# Shaping a nanobody against a protein adenylyltransferase

The target is a protein adenylyltransferase, or possibly one domain of it: MTERDEVLLVLKREVIGVKDRFGVKRIGLFGSVVRNEANHTSDLDILIEFDPATVSYQKYLDLEKFLQSLFTRPVEIVTTDGVSSYILPAISREVIWI

The starting binder is a nanobody: AVQLQASGGGFVQPGGSLRLSCAASGFTLSDYGTGWFRQAPGKEREFVSYIAVNYGIPYYADSVKGRFTISRDNSKNTVYLQMNSLRAEDTATYYCAKNNGLYFGPGLRGMDYWGQGTQVTVSS

Here is the predicted structure of the unmutated complex.
């Protein structure tokens, strides 16, 4: 089982709770782990789309802490509301939505 | 010459209002998320507010929600922080910052460029 597959299993297990607790519409995995180019020190790049009706700074912080608690490597959160138009196409081509 | 210039600070009585400005030169501010942070003497710099690059989604610290409003005027390459119902605990140096375009969260970790601060003092 690849590192990607292991990460996806964890995220799939948690996705309903993540959406409900943190007001998340979608959660996805992208970056080197998705491309199977990661080593044991590679960050986990996670794409988050918040529900704009309920988004808050506290939910962002709580989500970051929660996702980091699931993995021993650093978790980096990118939000759909914050991703630039220069980067979004590359992320969209590789992202695996949970 | 990339610059972020924070301005609009001053002395105000409790319950008063101020509007801070964060004006950018040398880059297009709307290509990045922009945040306001504050630091009182002897305390760590803390998050106040952030406006995301897409659709202007605002984020607020709980301590300022309902009292402060962040906004962006792209024609002036400027982000504003309207501060109403000011309290003594809002006294701090206020800094604006932009994220690096790769790490799009509102937190300190994503900010790669900081303007000079502007002082806000709330006192009777």
């Amino acid at each position: 089982m690849t590192e990607r597959d292991e990460v996806l299993l964890v995220l799939k297990r948690e996705v309903i709770g993540v959406k409900d607790r943190f007001g998340v519409k979608r959660i996805g995995l992208f970056g080197s782990v998705v491309r199977n180019e990661a080593n044991h020190t590679s960050d986990l790049d996670i794409l988050i789309e918040f529900d704009p009706a309920t988004v808050s700074y506290q939910k962002y912080l709580d989500l970051e802490k929660f996702l980091q608690s699931l993995f021993t490597r650093p978790v980096e959160i990118v939000t759909t509301d914050g991703v630039s138009s220069y980067i979004l196409p590359a992320i969209s081509r590789e992202v695996i939505w949970i | 010459a990339v610059q972020l210039q924070a301005s609009g600070g001053g002395f105000v009585q409790p319950g008063g209002s101020l509007r801070l400005s964060c004006a950018a030169s040398g880059f297009t501010l709307s290509d990045y998320g922009t945040g306001w942070f504050r630091q009182a003497p002897g305390k760590e710099r803390e998050f106040v507010s952030y406006i995301a690059v897409n659709y202007g989604i605002p984020y607020y610290a709980d301590s300022v929600k309902g009292r402060f409003t962040i906004s962006r005027d792209n024609s002036k390459n400027t982000v504003y922080l309207q501060m109403n119902s000011l309290r003594a605990e809002d006294t701090a140096t206020y800094y604006c910052a932009k994220n690096n375009g790769l790490y799009f969260g509102p937190g300190l970790r994503g900010m790669d460029y900081w303007g000079q601060g502007t002082q806000v003092t709330v006192s009777s």

All structures and binding outcomes here come from computational prediction, not measurement. Numbering runs sequentially along each chain rather than by an antibody scheme, and residues belong to the binder unless marked as the target's.

At the start, the binding loop CDR2 sits on a target loop around D81. CDR3 reaches the target's strand residue E76 and its helical Y57, Y60 and I87. Each round is compared with the baseline, the best design so far.

## The target loop around D81 and its neighbors

Round 1 makes N54R in CDR2, where the asparagine hydrogen bonds to the backbone of target T80, D81 and V83. The design ranks about the same, and the baseline stays. Arginine reproduces those bonds, which may explain the tie.

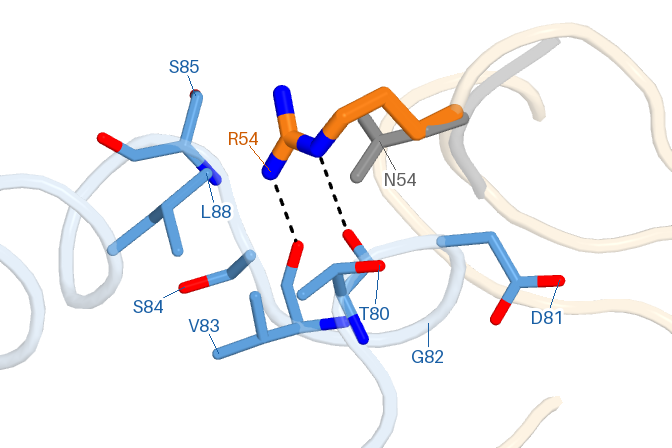
N54R beside target T80, D81 and V83, with the old side chain gray, the new one orange and target residues blue. Here and below, any dashes link polar atoms that lie close in one sampled model; the description keeps to bonds found in a majority of the models.

Round 2 tries L102Y in CDR3, replacing a leucine that rests against target I87. Predicted binding is essentially unchanged, so the substitution is not kept. The tyrosine only grazes target I87, apparently gaining nothing from its larger ring.

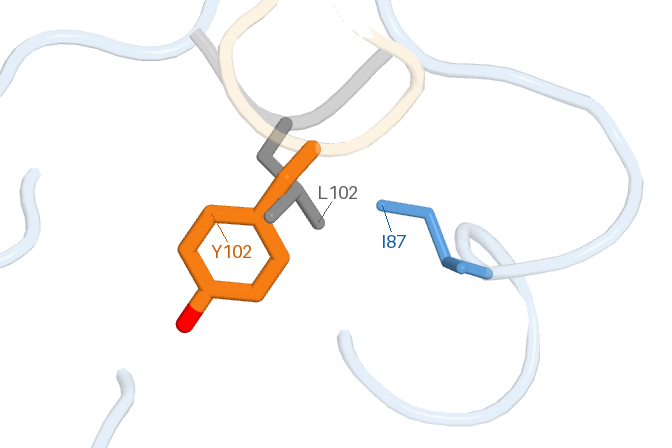
L102Y next to target I87.

Round 3 combines V53H, N54R, I57T and L102Y. V53 shares a backbone hydrogen bond with target D81 and touches target G82, while I57 lies against target P52 and D81. N54 and L102 sit as before. The design ranks higher and becomes the baseline.

H53 now hydrogen bonds to the backbone of target V83, and Y102 nestles among target F30, V78 and I87, although R54 loses some bonds and T57 makes little contact. Y32 and G101 also engage target S84. The loops may have settled into a better joint fit, but no single substitution can be credited.

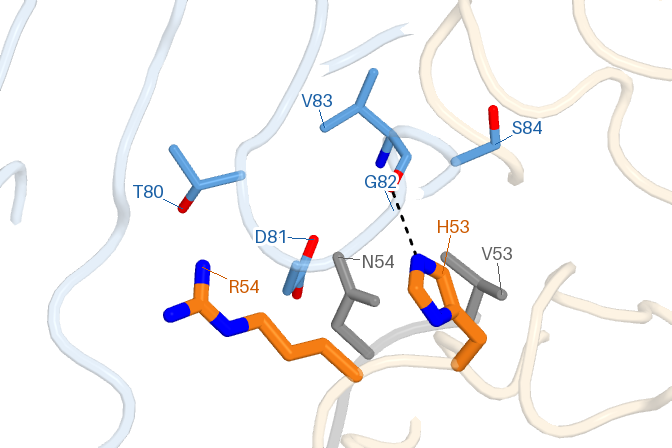
N54R and V53H along target residues T80 to S84.

## The aromatic rim and the target strand

Round 4 introduces Y32S, Y59S, N99R and F104M. Y32, in CDR1, contacts target S84 and Y86. Y59 lines target V55 to Y57 and hydrogen bonds to target D81, while N99 skims target G82. F104 touches target Y60 and T79 and pairs its backbone with target I77.

This variant is predicted to bind far worse and is dropped. No reliable bound arrangement emerges, plausibly because removing three aromatic rings strips away too much packing surface.

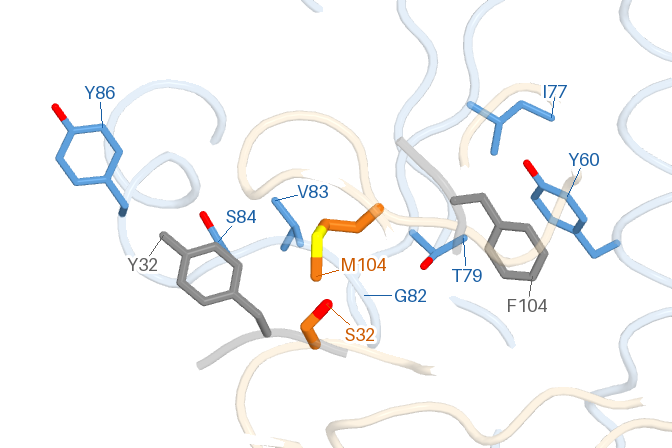
F104M and Y32S with target Y60, I77, T79, S84 and Y86.

In round 5, Y103M replaces a CDR3 tyrosine lying against target E76. The modelled interface deteriorates, so tyrosine stays. Methionine still reaches target E76, but Y102 loses target F30 and F104 loses its packing against target Y60 and T79. The rigid ring may help position its neighbors.

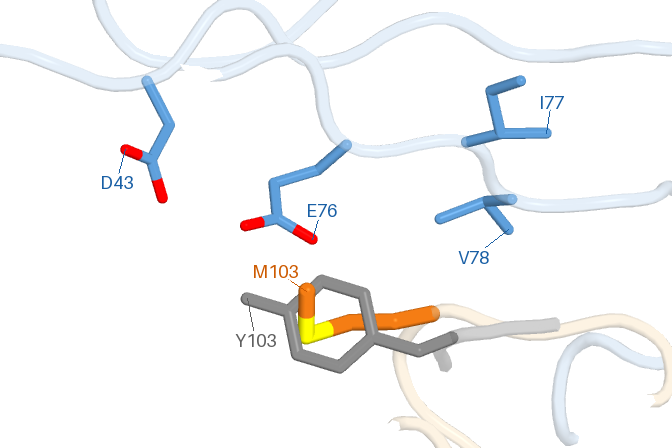
Y103M near target E76, I77 and V78.

Round 6 brings together D31Y, Y32V, R54T and F104L. Both CDR1 residues touch target Y86, while R54 and F104 make backbone hydrogen bonds with target D81 and I77, respectively. The set is computed to be strongly unfavorable and is discarded. The binder cannot be placed with confidence, leaving the cause unresolved.

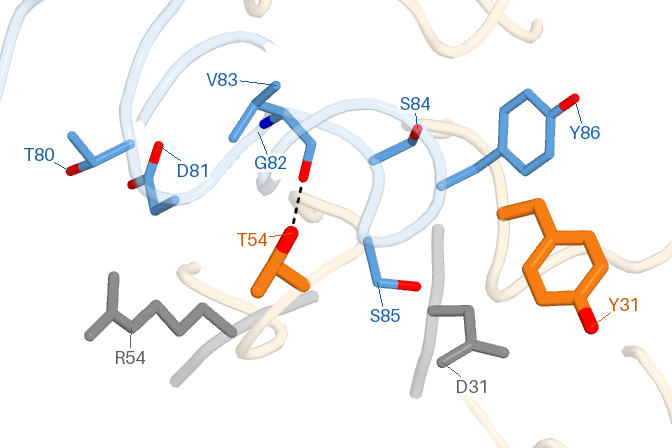
R54T and D31Y beside target residues T80 to Y86.

Round 7 tests L108E at a CDR3 position with no persistent target contact. It is predicted to improve binding and joins the baseline. Glutamate makes no steady contact either, so the contacts do not explain the gain. One possibility is that a charged side chain suits a solvent-facing spot better than leucine does.

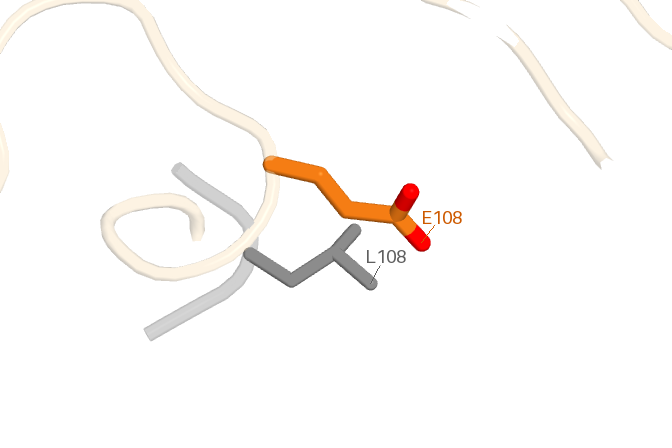
L108E, with no target residue close enough to be drawn.

Round 8 makes F104Q, at the residue whose backbone pairs with target I77. The design ranks lower, and phenylalanine is retained. Glutamine lies against target G82 instead, and both the strand pairing and the bond from G101 to target S84 disappear, despite new contacts elsewhere. The phenyl ring probably helps hold the loop in place: a side chain can matter even when the backbone makes the bond.

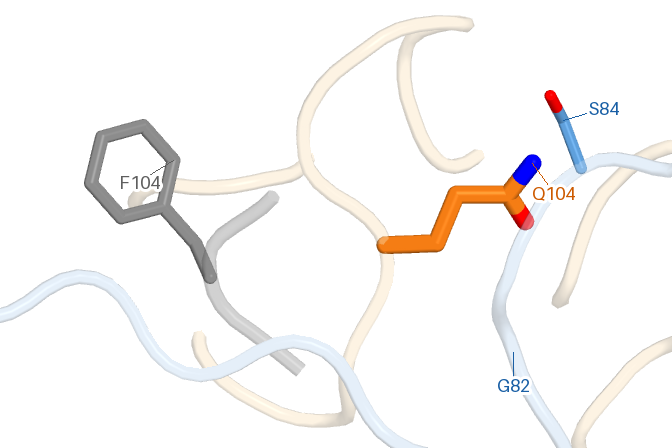
F104Q near target G82 and S84, with the old binder laid onto the new pose.

## Across the CDR2 and CDR3 footprint

Round 9 applies D31N, H53Y, Y103F and F104H. D31 hydrogen bonds to target Y86, and H53 to the backbone of target V83. Y103 rests on target V78, and F104 pairs with target I77. The result ranks far lower and is set aside.

N31 lets go of target Y86, Y53 lacks the bond to target V83, and H104 only brushes the strand, though F103 contacts target F30 and V78. The lost hydrogen bonds are a likely cause, with each substitution's share unknown.

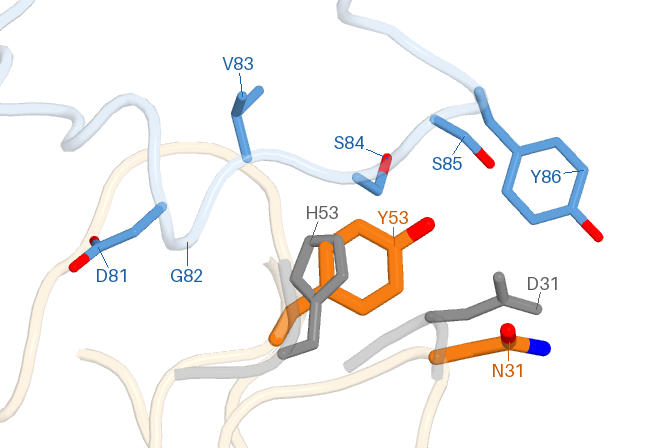
H53Y and D31N along target residues D81 to Y86.

The substitutions of round 10 are Y32M, Y59K, P106W and R109N. Y32 touches target S84 and Y86, Y59 bonds to target D81, P106 sits against target Y57 and Y60, and R109 forms a salt bridge with target E76. Together they are predicted to impair binding severely, and none is kept. With no dependable complex to inspect, crowding by tryptophan and loss of the tyrosine contacts are only guesses.

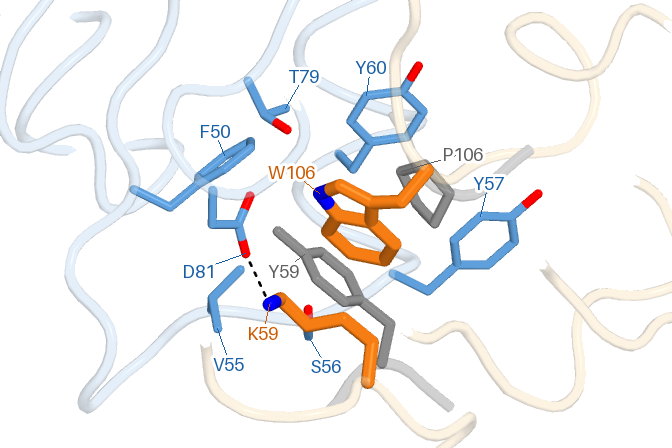
P106W and Y59K with target V55, Y57, Y60 and D81.

Round 11 takes H53Y alone. The histidine fits against target G82 and V83 and bonds to the latter's backbone. The modelled interface deteriorates sharply, so H53 remains. Tyrosine keeps only the backbone bond to target D81, and F104 loses its pairing with target I77. Both Y53 variants lack the bond to target V83, suggesting that histidine's compact ring places a polar group where tyrosine cannot.

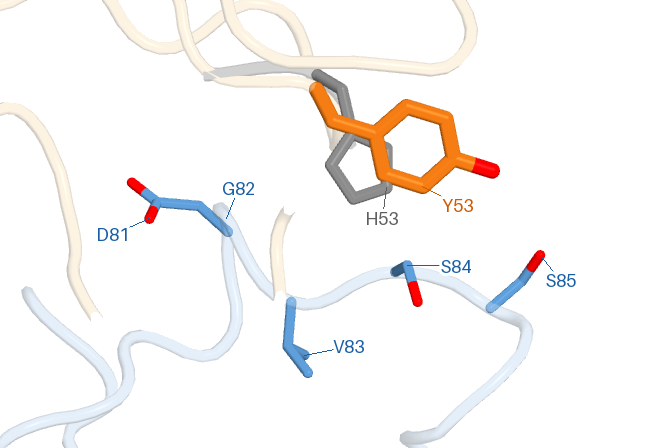
H53Y beside target D81, G82 and V83.

Round 12 combines T57I, G101R, Y102G and F104D. T57 lightly touches target V55 and D81, Y102 contacts target I87, and the backbones of G101 and F104 bond to target S84 and I77, respectively. The design ranks far lower, leaving the baseline intact.

I57 regains target P52, R101 reaches target Y86, and D104 bonds to target T79 and G82. However, G102 offers little packing, and the strand pairing and the bond from Y59 to target D81 vanish. The new contacts seem a poor exchange for these.

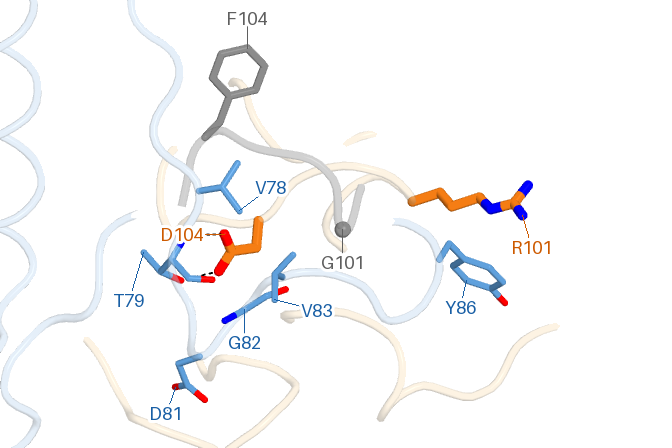
F104D and G101R near target T79, G82 and Y86, with the old binder laid onto the new pose.

## The target helix from Y57 to E64

Round 13 makes T57M, Y59V, Y103L and G107I. T57 and G107 are marginal contacts, the latter near target Y57. Y59 touches target V55 and bonds to target D81, and Y103 lies on target V78. The combination is computed to be highly unfavorable and is dropped. No trustworthy placement results, perhaps because valine and leucine cannot replace the tyrosines' broad rings or the hydroxyl of Y59.

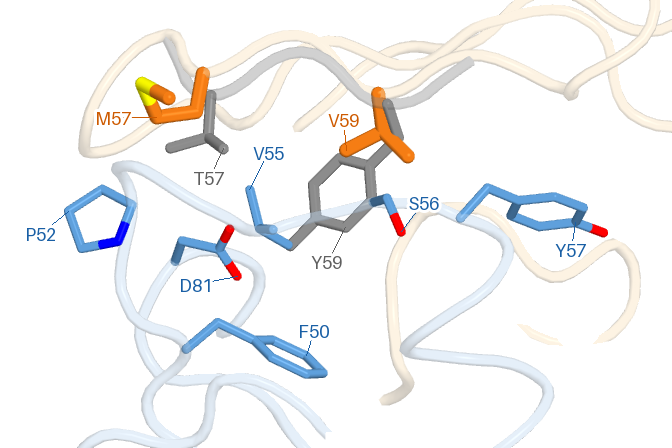
Y59V and T57M near target P52, V55, Y57 and D81.

Round 14 tries P106T, where proline leans on target Y57 and Y60. The ranking hardly moves, and the baseline keeps proline. Threonine touches the same two tyrosines, so compact size may matter more here than proline's rigidity.

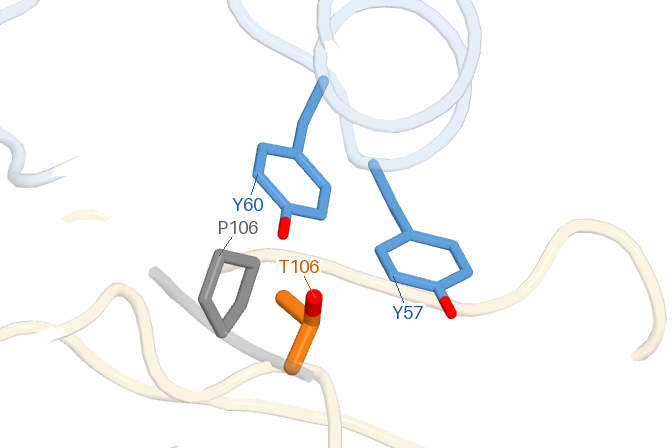
P106T against target Y57 and Y60.

In round 15, G107R replaces the glycine that just skims target Y57. The design is predicted to bind better and becomes the baseline. Arginine extends along target Y60, L61 and E64 and forms a salt bridge with that glutamate. Its long stem and positive tip appear to suit this partly hydrophobic, partly acidic surface. Elsewhere, Y103 gains a hydrogen bond to target D45, while R109 loses its bridge to target E76.

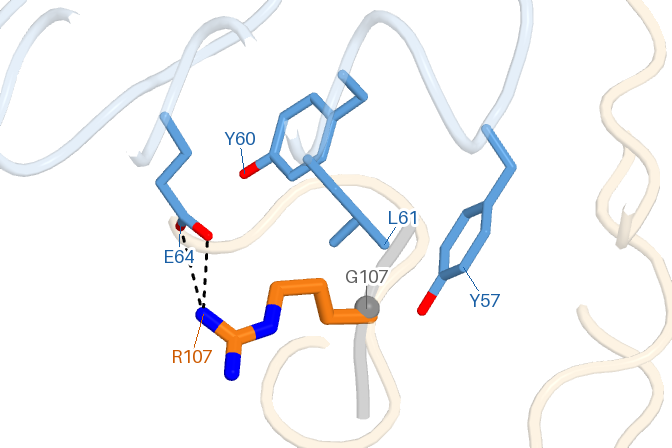
G107R with target Y57, Y60, L61 and E64.

Round 16 tests G105L, at a glycine in slight contact with target Y60. The variant ranks far lower and is not kept. Leucine does settle against target Y60, but Y32 loses target S84, Y102 loses target V78, and Y103 loses its bond to target D45. The loop probably needs glycine's small size or backbone freedom here.

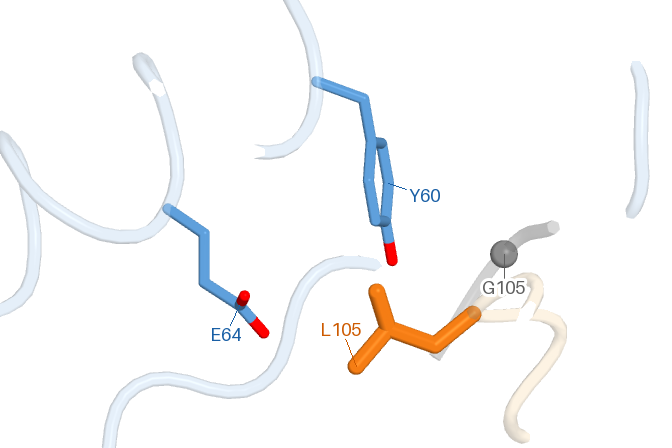
G105L near target Y60 and E64.

## The whole interface

The best design comes from round 15 and carries V53H, N54R, I57T, L102Y, G107R and L108E. It ranks far higher than the start, with a confidently predicted interface.

Its sequence is: AVQLQASGGGFVQPGGSLRLSCAASGFTLSDYGTGWFRQAPGKEREFVSYIAHRYGTPYYADSVKGRFTISRDNSKNTVYLQMNSLRAEDTATYYCAKNNGYYFGPRERGMDYWGQGTQVTVSS

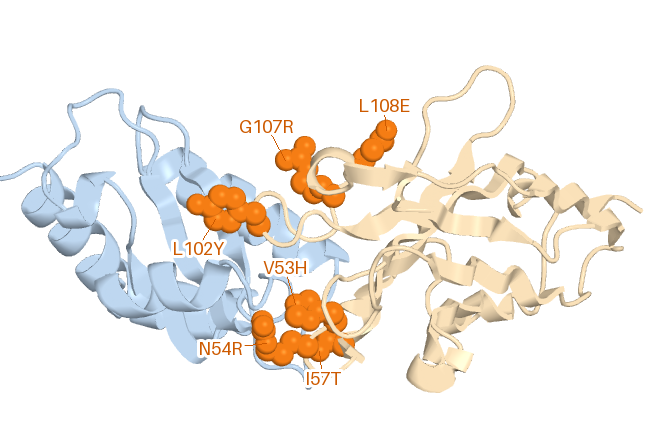
The final complex, with the target pale blue, the binder pale orange and side chains that differ from the start as orange spheres.

At the target loop around D81, the predictions favor hydrogen bonding from histidine at 53, tyrosine at 59 and arginine at 54, where asparagine does about as well in the starting design. Y32 covers target S84 and Y86, although it and Y59 are only ever changed alongside other residues.

Along the target strand, they favor aromatic residues at 102 to 104, with the backbone of F104 paired to target I77. At the helix, they favor a compact residue at 106 and arginine at 107 facing target E64, with glutamate at the noncontacting position 108. They argue against tyrosine at 53, flexible replacements for the rings at 103 and 104, bulk at 105, and removing several aromatic contacts at once.